# Designing a nanobody against a YbhB/YbcL family protein

The target was a YbhB/YbcL family Raf kinase inhibitor-like protein.

Target sequence: MKLMSKNFADKGSIPSEFTCDGKNVSPHLVWENVPEGTKSFALTVTDPDAVGGWNHWLLYDIPKNVKEIEKNRKPAEALEVENDFGKKVYGGPCPPSGTHRYFFTVYALDVEHLEGVNKRNFLDRVEEHTIEKAEIIGLYKRRR

Starting nanobody, numbered sequentially along its chain: EVQLVESGGGLVQAGGSLRLSCVASGITLGDGLIAWYRQPPGNERDWVATIYKGSPEYADSVKGRFTVSRDNAKNTLYLQMNSLEPEDTATYYCWDYSSSIWGQGTLVTVSS

Computed backbone of the complex, before any changes:
Amino acid sequence: MKLMSKNFADKGSIPSEFTCDGKNVSPHLVWENVPEGTKSFALTVTDPDAVGGWNHWLLYDIPKNVKEIEKNRKPAEALEVENDFGKKVYGGPCPPSGTHRYFFTVYALDVEHLEGVNKRNFLDRVEEHTIEKAEIIGLYKRRR
Amino acid sequence: EVQLVESGGGLVQAGGSLRLSCVASGITLGDGLIAWYRQPPGNERDWVATIYKGSPEYADSVKGRFTVSRDNAKNTLYLQMNSLEPEDTATYYCWDYSSSIWGQGTLVTVSS
Repeated sequence: MKLMSKNFADKGSIPSEFTCDGKNVSPHLVWENVPEGTKSFALTVTDPDAVGGWNHWLLYDIPKNVKEIEKNRKPAEALEVENDFGKKVYGGPCPPSGTHRYFFTVYALDVEHLEGVNKRNFLDRVEEHTIEKAEIIGLYKRRR
Repeated sequence: EVQLVESGGGLVQAGGSLRLSCVASGITLGDGLIAWYRQPPGNERDWVATIYKGSPEYADSVKGRFTVSRDNAKNTLYLQMNSLEPEDTATYYCWDYSSSIWGQGTLVTVSS
């Protein structure tokens, strides 16, 4: 499985449009080479360089026929879990200092729906059902 | 061997136009995800424009001035740059997402 974005290269800089220094909208994402047995997808955007980690976007129940998310959209059928900004939407990179790594990760899941998920159990429930995952890393440093 | 070779850079006056080419070999571009980036002198590489399955997308700084296109018969990505400004001065690179390969770059210098 391979994850890509129209808006940044893997290990490249995230444009300010997708961050707190700009429009703060989600970037385009597309994935390919989906494994057999996939029944849905989950997607996360995380910052491990923040103290204790920081969840920027948590999606699940993405239908197996969906392999692309347009800029500033989510699939209508997909559900969101509260991020570490306290919201059920994308929150863009906003590092307090330095360059942080933002991990965009898609998970191919062996279930059509994740049941009983919340902020506390989400990542564990996703991993429990993951057939395969793919990631790209975006870099961002605040523009002053 | 997968290679991407940019060409068409040069010196141009502000308000002018250039057309860049990126010729791929060892890979078929097809409807795949491929992009233009630029690196201004002394700066990091910035995203410029991307095309995927005939659907282009642009960085805000170039919208309305630049057009990305692809000719699959020639296995070539193009960037038409109009209304050029001095801040467009950079080395321009193409990037193929599936192979994770950069081109060698072509220098564009826009004089005021």

Every structure and outcome here was computed, with effects judged by comparing predicted interfaces rather than by measurement.

## CDR1 and CDR3 near the target's N-terminus

The first trial put aspartate in place of the nanobody's Leu33, in CDR1, and gave a poorer predicted binder. Leucine had rested against the target's Met4 and Lys6, whereas the variant could not be placed reliably on the target. A nearby lysine might seem to invite an acid, but much of a lysine side chain is hydrocarbon, and this spot probably needs a nonpolar partner. The starting design remained the reference, the design to beat.

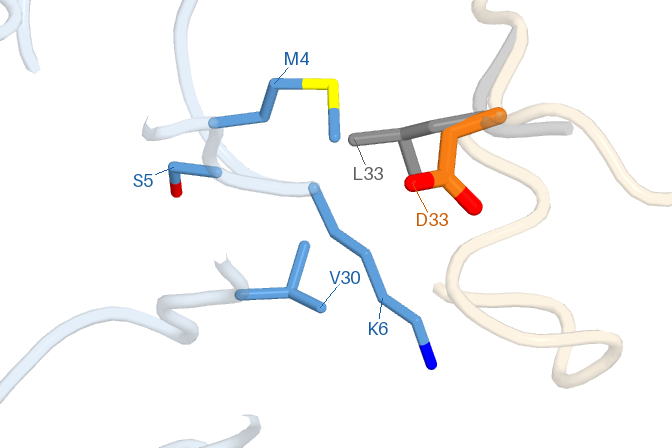
Aspartate in place of Leu33, overlaid on the earlier pose near Met4, Ser5, Lys6 and Val30, with the old side chain gray, the new one orange and target residues blue. In every panel, a dashed line is a polar contact in that particular model; the text follows the consensus of the predictions, so the two can differ.

With methionine in place of Leu33 and lysine in place of Ser98 in CDR3, predicted affinity increased greatly. Methionine kept the contacts with the target's Met4 and Lys6 and also reached Ser5, perhaps because its flexible chain follows the surface better. Lys98 only grazed the target's Lys2, to which Ser98 had made a backbone hydrogen bond. Neither substitution could be credited alone, and both entered the new reference.

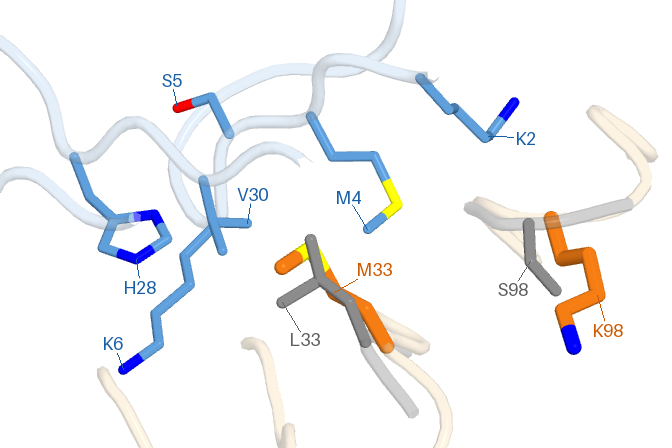
Methionine in place of Leu33 and lysine in place of Ser98, with the target's Lys2, Met4, Ser5 and Lys6.

## CDR2 beside the target's Asn7 and Lys71

Tryptophan in place of Glu57, in CDR2, was predicted to be highly damaging. Glutamate had formed a hydrogen bond with the target's Asn7 and a salt bridge with Lys71. A bulky, uncharged ring cannot supply that pairing, which may explain why no dependable binding pose emerged. Glu57 stayed.

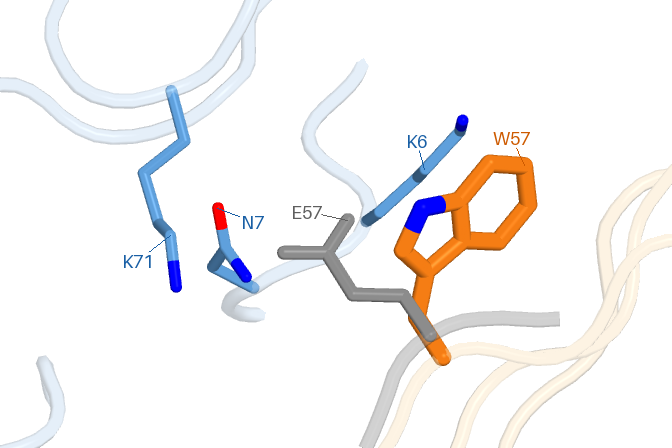
Tryptophan in place of Glu57, beside the target's Lys6, Asn7 and Lys71.

Aspartate in place of Glu57 was predicted to be beneficial. The shorter acid preserved both links to the target's Asn7 and Lys71, and the nanobody's Ser55 picked up a hydrogen bond to the target's Lys6. Having one less methylene may have let the loop sit more snugly. Asp57 joined the reference.

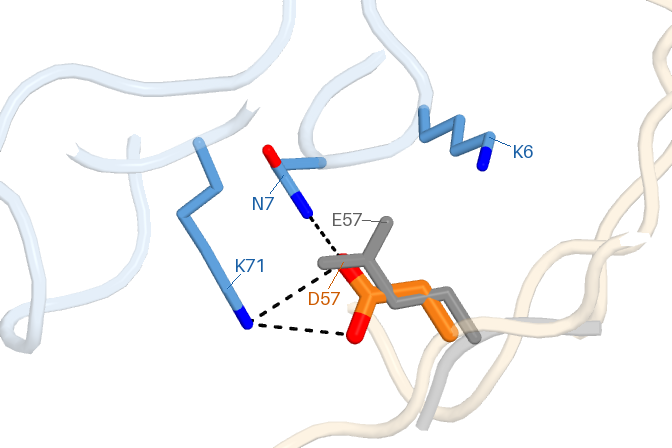
Aspartate in place of Glu57, beside the target's Lys6, Asn7 and Lys71.

## The aromatic residues of CDR3

Phenylalanine in place of Tyr97 was predicted to be neutral. Tyrosine had lain against the target's Met4 and Ser5, hydrogen-bonding to the backbone of Ser5 and Lys6 and, through its own backbone, to Lys2. Phenylalanine, which lacks the hydroxyl, merely brushed this region, suggesting that those bonds added little overall. The reference was unchanged.

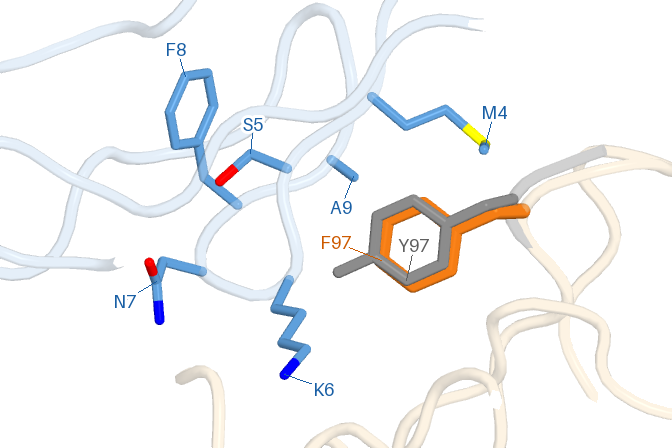
Phenylalanine in place of Tyr97, along the target's stretch from Met4 to Ala9.

Predicted affinity held about steady with lysine in place of Trp95. Lysine leaned on the target's Ala9 as the ring had, although the nanobody's Tyr97 lost its packing against the target's Ser5 and its bond to the Lys6 backbone. A hydrocarbon stem was apparently enough to cover the small alanine. With nothing gained, Trp95 was retained.

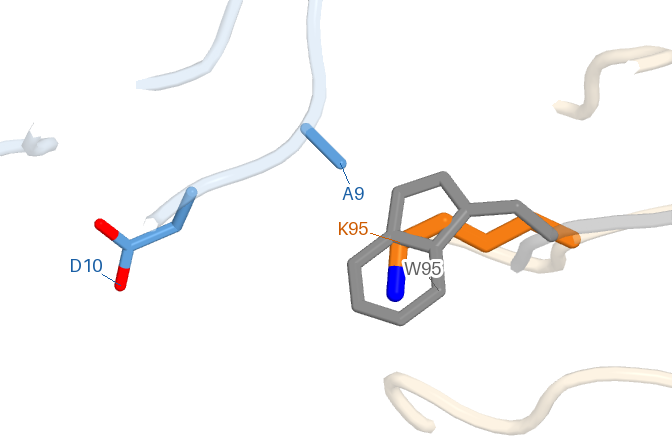
Lysine in place of Trp95, near the target's Ala9 and Asp10.

## CDR2 around the target's Lys6 and Asn7

Isoleucine in place of Thr50 decreased predicted affinity. Both residues touched the target's Lys6, but only threonine had a hydroxyl to bond with its backbone. The nanobody's Trp47 and Ser55 also lost interactions with Lys6, and its Tyr52 left the target's Val30. New contacts elsewhere, including a salt bridge from the nanobody's Lys53 to the target's Glu68, did not compensate. Thr50 was kept, its small polar side chain seemingly the better fit.

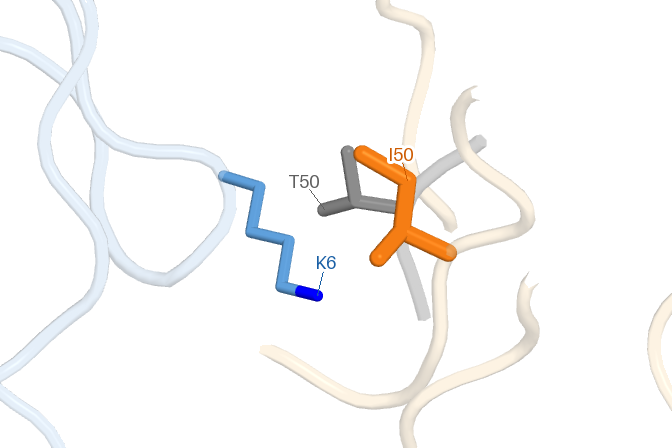
Isoleucine in place of Thr50, next to the target's Lys6.

Lysine in place of Ser55 was predicted to be tolerated. Serine's hydrogen bond to the target's Lys6 disappeared, and lysine found no lasting partner. Meanwhile the nanobody's Lys98 gained a backbone hydrogen bond to the target's Lys2, and Met33 lost touch with the target's Ser5. The serine bond thus looked dispensable, though the reference stayed as it was.

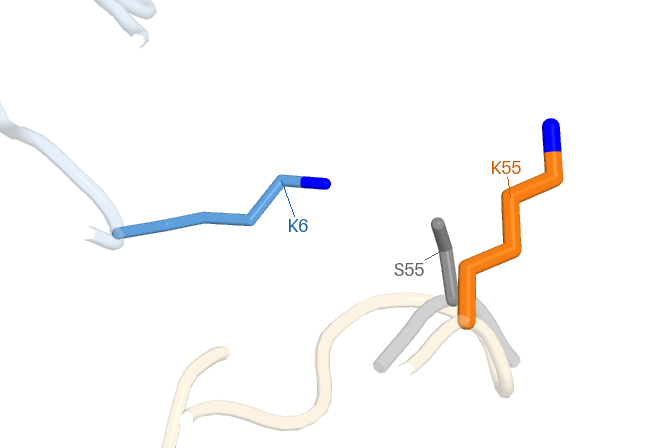
Lysine in place of Ser55, next to the target's Lys6.

A much poorer predicted binder came from putting leucine in place of Asp57. Leucine resembles aspartate in shape but can offer neither a hydrogen bond to the target's Asn7 nor a charge for Lys71, and the pose became uncertain. Together with the tryptophan result, this pointed to lost polar chemistry more than to bulk. Asp57 remained.

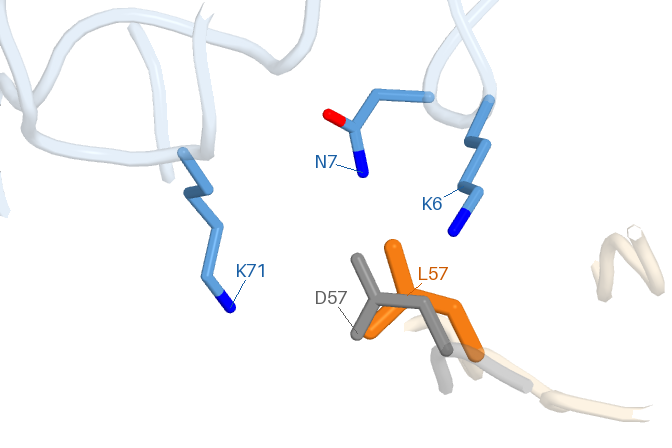
Leucine in place of Asp57, beside the target's Lys6, Asn7 and Lys71.

## The surface around the target's Met4

Alanine in place of Tyr97 was predicted to be advantageous. Of tyrosine's contacts, only the packing against the target's Met4 survived, while the neighboring Lys98 gained a backbone hydrogen bond to the target's Lys2. That bond had also appeared in the neutral Lys55 variant, so the contacts do not fully explain the gain. Removing the ring may have let CDR3 settle more comfortably. This design became the reference.

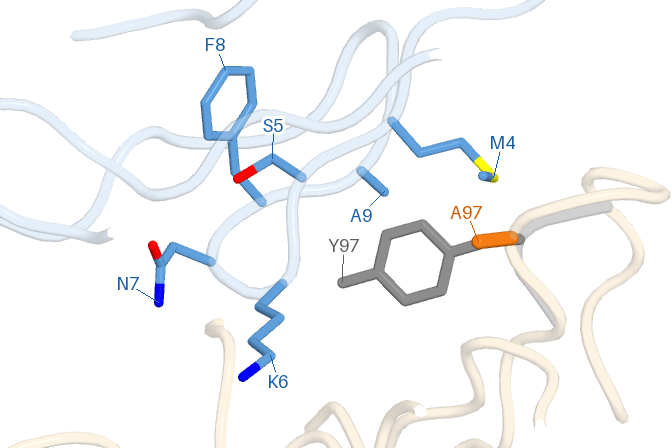
Alanine in place of Tyr97, along the target's stretch from Met4 to Ala9.

When alanine in place of Met33 was combined with leucine in place of Ala97, predicted affinity fell sharply. Both original residues had touched the target's Met4, with methionine also covering Ser5 and Lys6, and the variant had no trustworthy pose. Shrinking one side chain may have left a gap that enlarging the other could not fill, but their effects could not be separated. Neither was adopted.

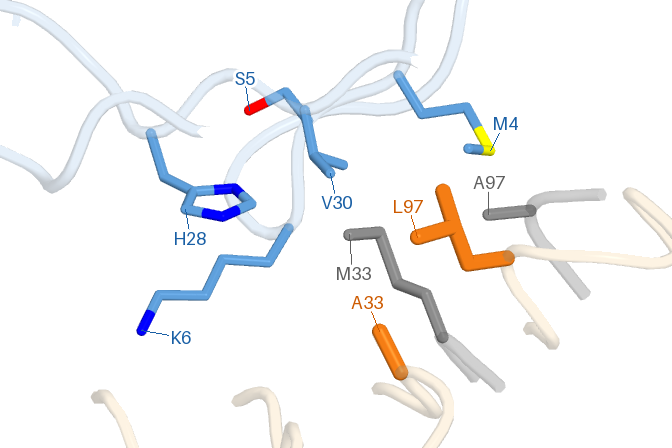
Alanine in place of Met33 and leucine in place of Ala97, with the target's Met4, Ser5, Lys6 and Val30.

## Combinations across CDR2 and CDR3

Leucine in place of Tyr52, together with glutamine in place of Ser55, was predicted to be neutral. Leucine still pressed against the target's Lys6 but no longer reached Val30, and glutamine hydrogen-bonded to Lys6 through its own backbone. A ring at position 52 was apparently not essential in this pairing. The reference stood.

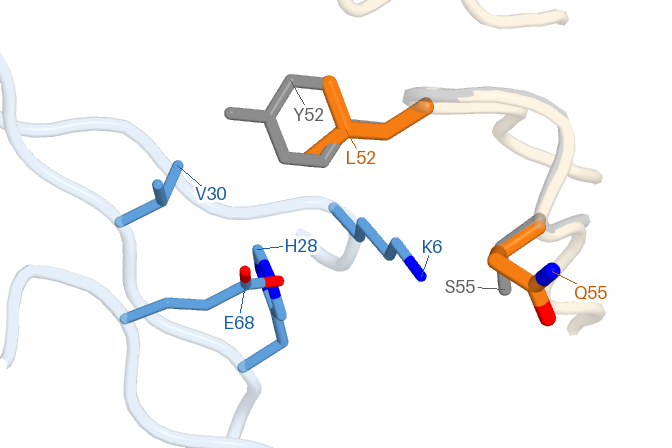
Leucine in place of Tyr52 and glutamine in place of Ser55, with the target's Lys6, His28, Val30 and Glu68.

A trial with isoleucine in place of Tyr52 and tyrosine in place of Trp95 yielded a poorer predicted binder. Isoleucine lost the target's Val30 and only skimmed Lys6, while Tyr95 still covered Ala9. Extra packing by the nanobody's Asp57 and Lys98 did not offset the change. Looser contact with Lys6 is a plausible cause, although neither substitution was tested alone. Both were dropped.

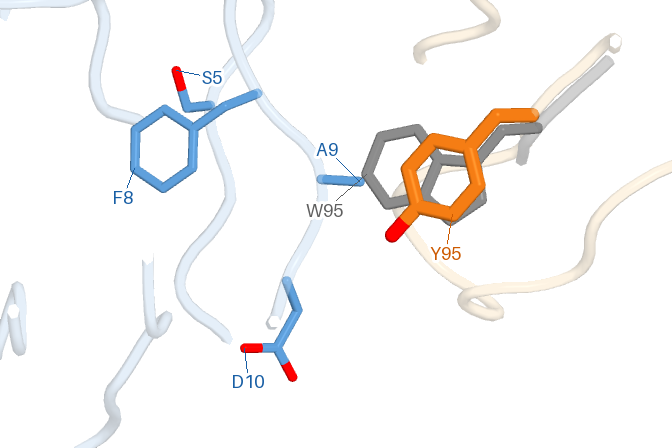
Tyrosine in place of Trp95, with the target's Ser5, Phe8, Ala9 and Asp10.

Histidine in place of Tyr52 with isoleucine in place of Asp57 was predicted to be strongly deleterious. The original residues had engaged the target's Lys6 and Val30, and Asn7 and Lys71, respectively; the variant found no convincing pose. This echoed the other hydrophobic replacements at position 57, though histidine may have contributed. The reference kept both residues.

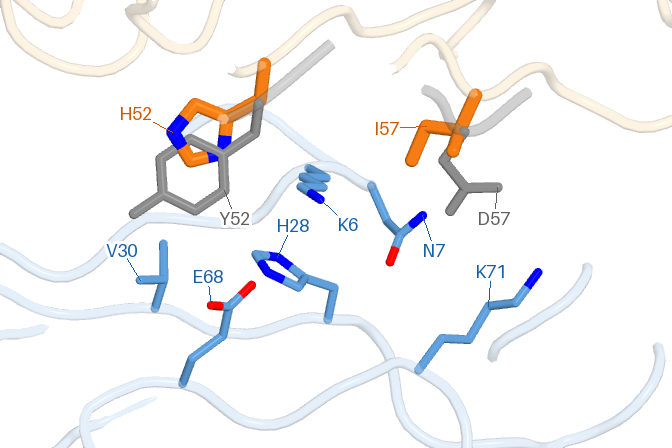
Histidine in place of Tyr52 and isoleucine in place of Asp57, with the target's Lys6, Asn7, Val30 and Lys71.

Asparagine in place of Asp57, paired with tryptophan in place of Lys98, decreased predicted affinity. Asparagine lost the links to the target's Asn7 and Lys71 and made only faint contact with Lys6. Tryptophan kept the backbone bond to the target's Lys2 and lay against Lys2 and Met4, but gave up the salt bridge that Lys98 made with Glu32 in the reference. The nanobody's Tyr52 gained a hydrogen bond to that glutamate. Either lost charge pair could have mattered, and the variant was set aside.

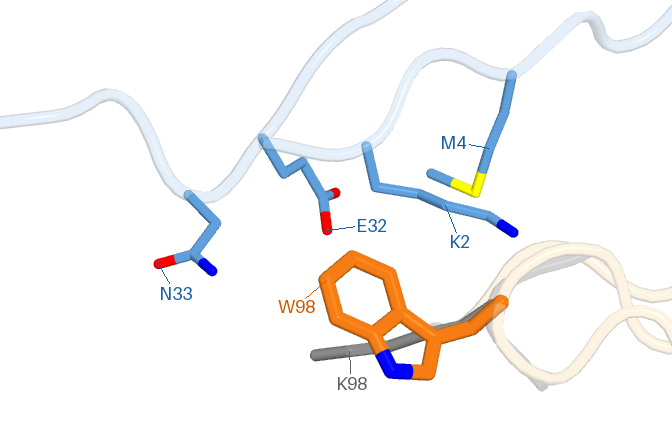
Tryptophan in place of Lys98, with the target's Lys2, Met4, Glu32 and Asn33.

## The whole interface

The best design carried Met33, Asp57, Ala97 and Lys98. It was a far better predicted binder than the starting nanobody, with a confidently modelled interface.

Final sequence: EVQLVESGGGLVQAGGSLRLSCVASGITLGDGMIAWYRQPPGNERDWVATIYKGSPDYADSVKGRFTVSRDNAKNTLYLQMNSLEPEDTATYYCWDAKSSIWGQGTLVTVSS

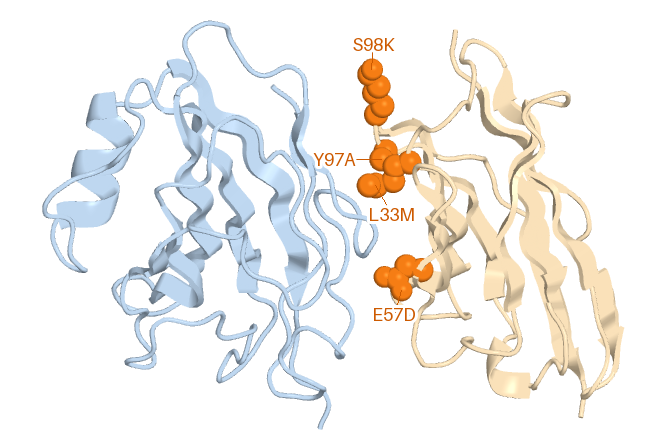
The final complex, with the target pale blue, the nanobody pale orange and the side chains that differ from the start as orange spheres.

The predictions favor a binder that wraps the target's stretch from Lys2 to Ala9. The clearest preference is for an acid at nanobody position 57, ideally aspartate, facing the target's Asn7 and Lys71. Position 33 suits a long nonpolar side chain such as methionine over the target's Met4 and Lys6, and position 50 a small hydroxyl-bearing one that can bond to the Lys6 backbone. In CDR3, alanine is favored over an aromatic ring at 97, and lysine at 98 can pair with the target's Glu32, although its contribution was never isolated.

The framework residues Tyr37 and Trp47 also bond to the target's backbone, but were not varied. Positions 55 and 95 look more forgiving, while 52 seems to need a side chain that stays against the target's Lys6. The predictions argue against a hydrophobic residue at 57, an acid at 33, and trading the hydroxyl at 50 for nonpolar bulk.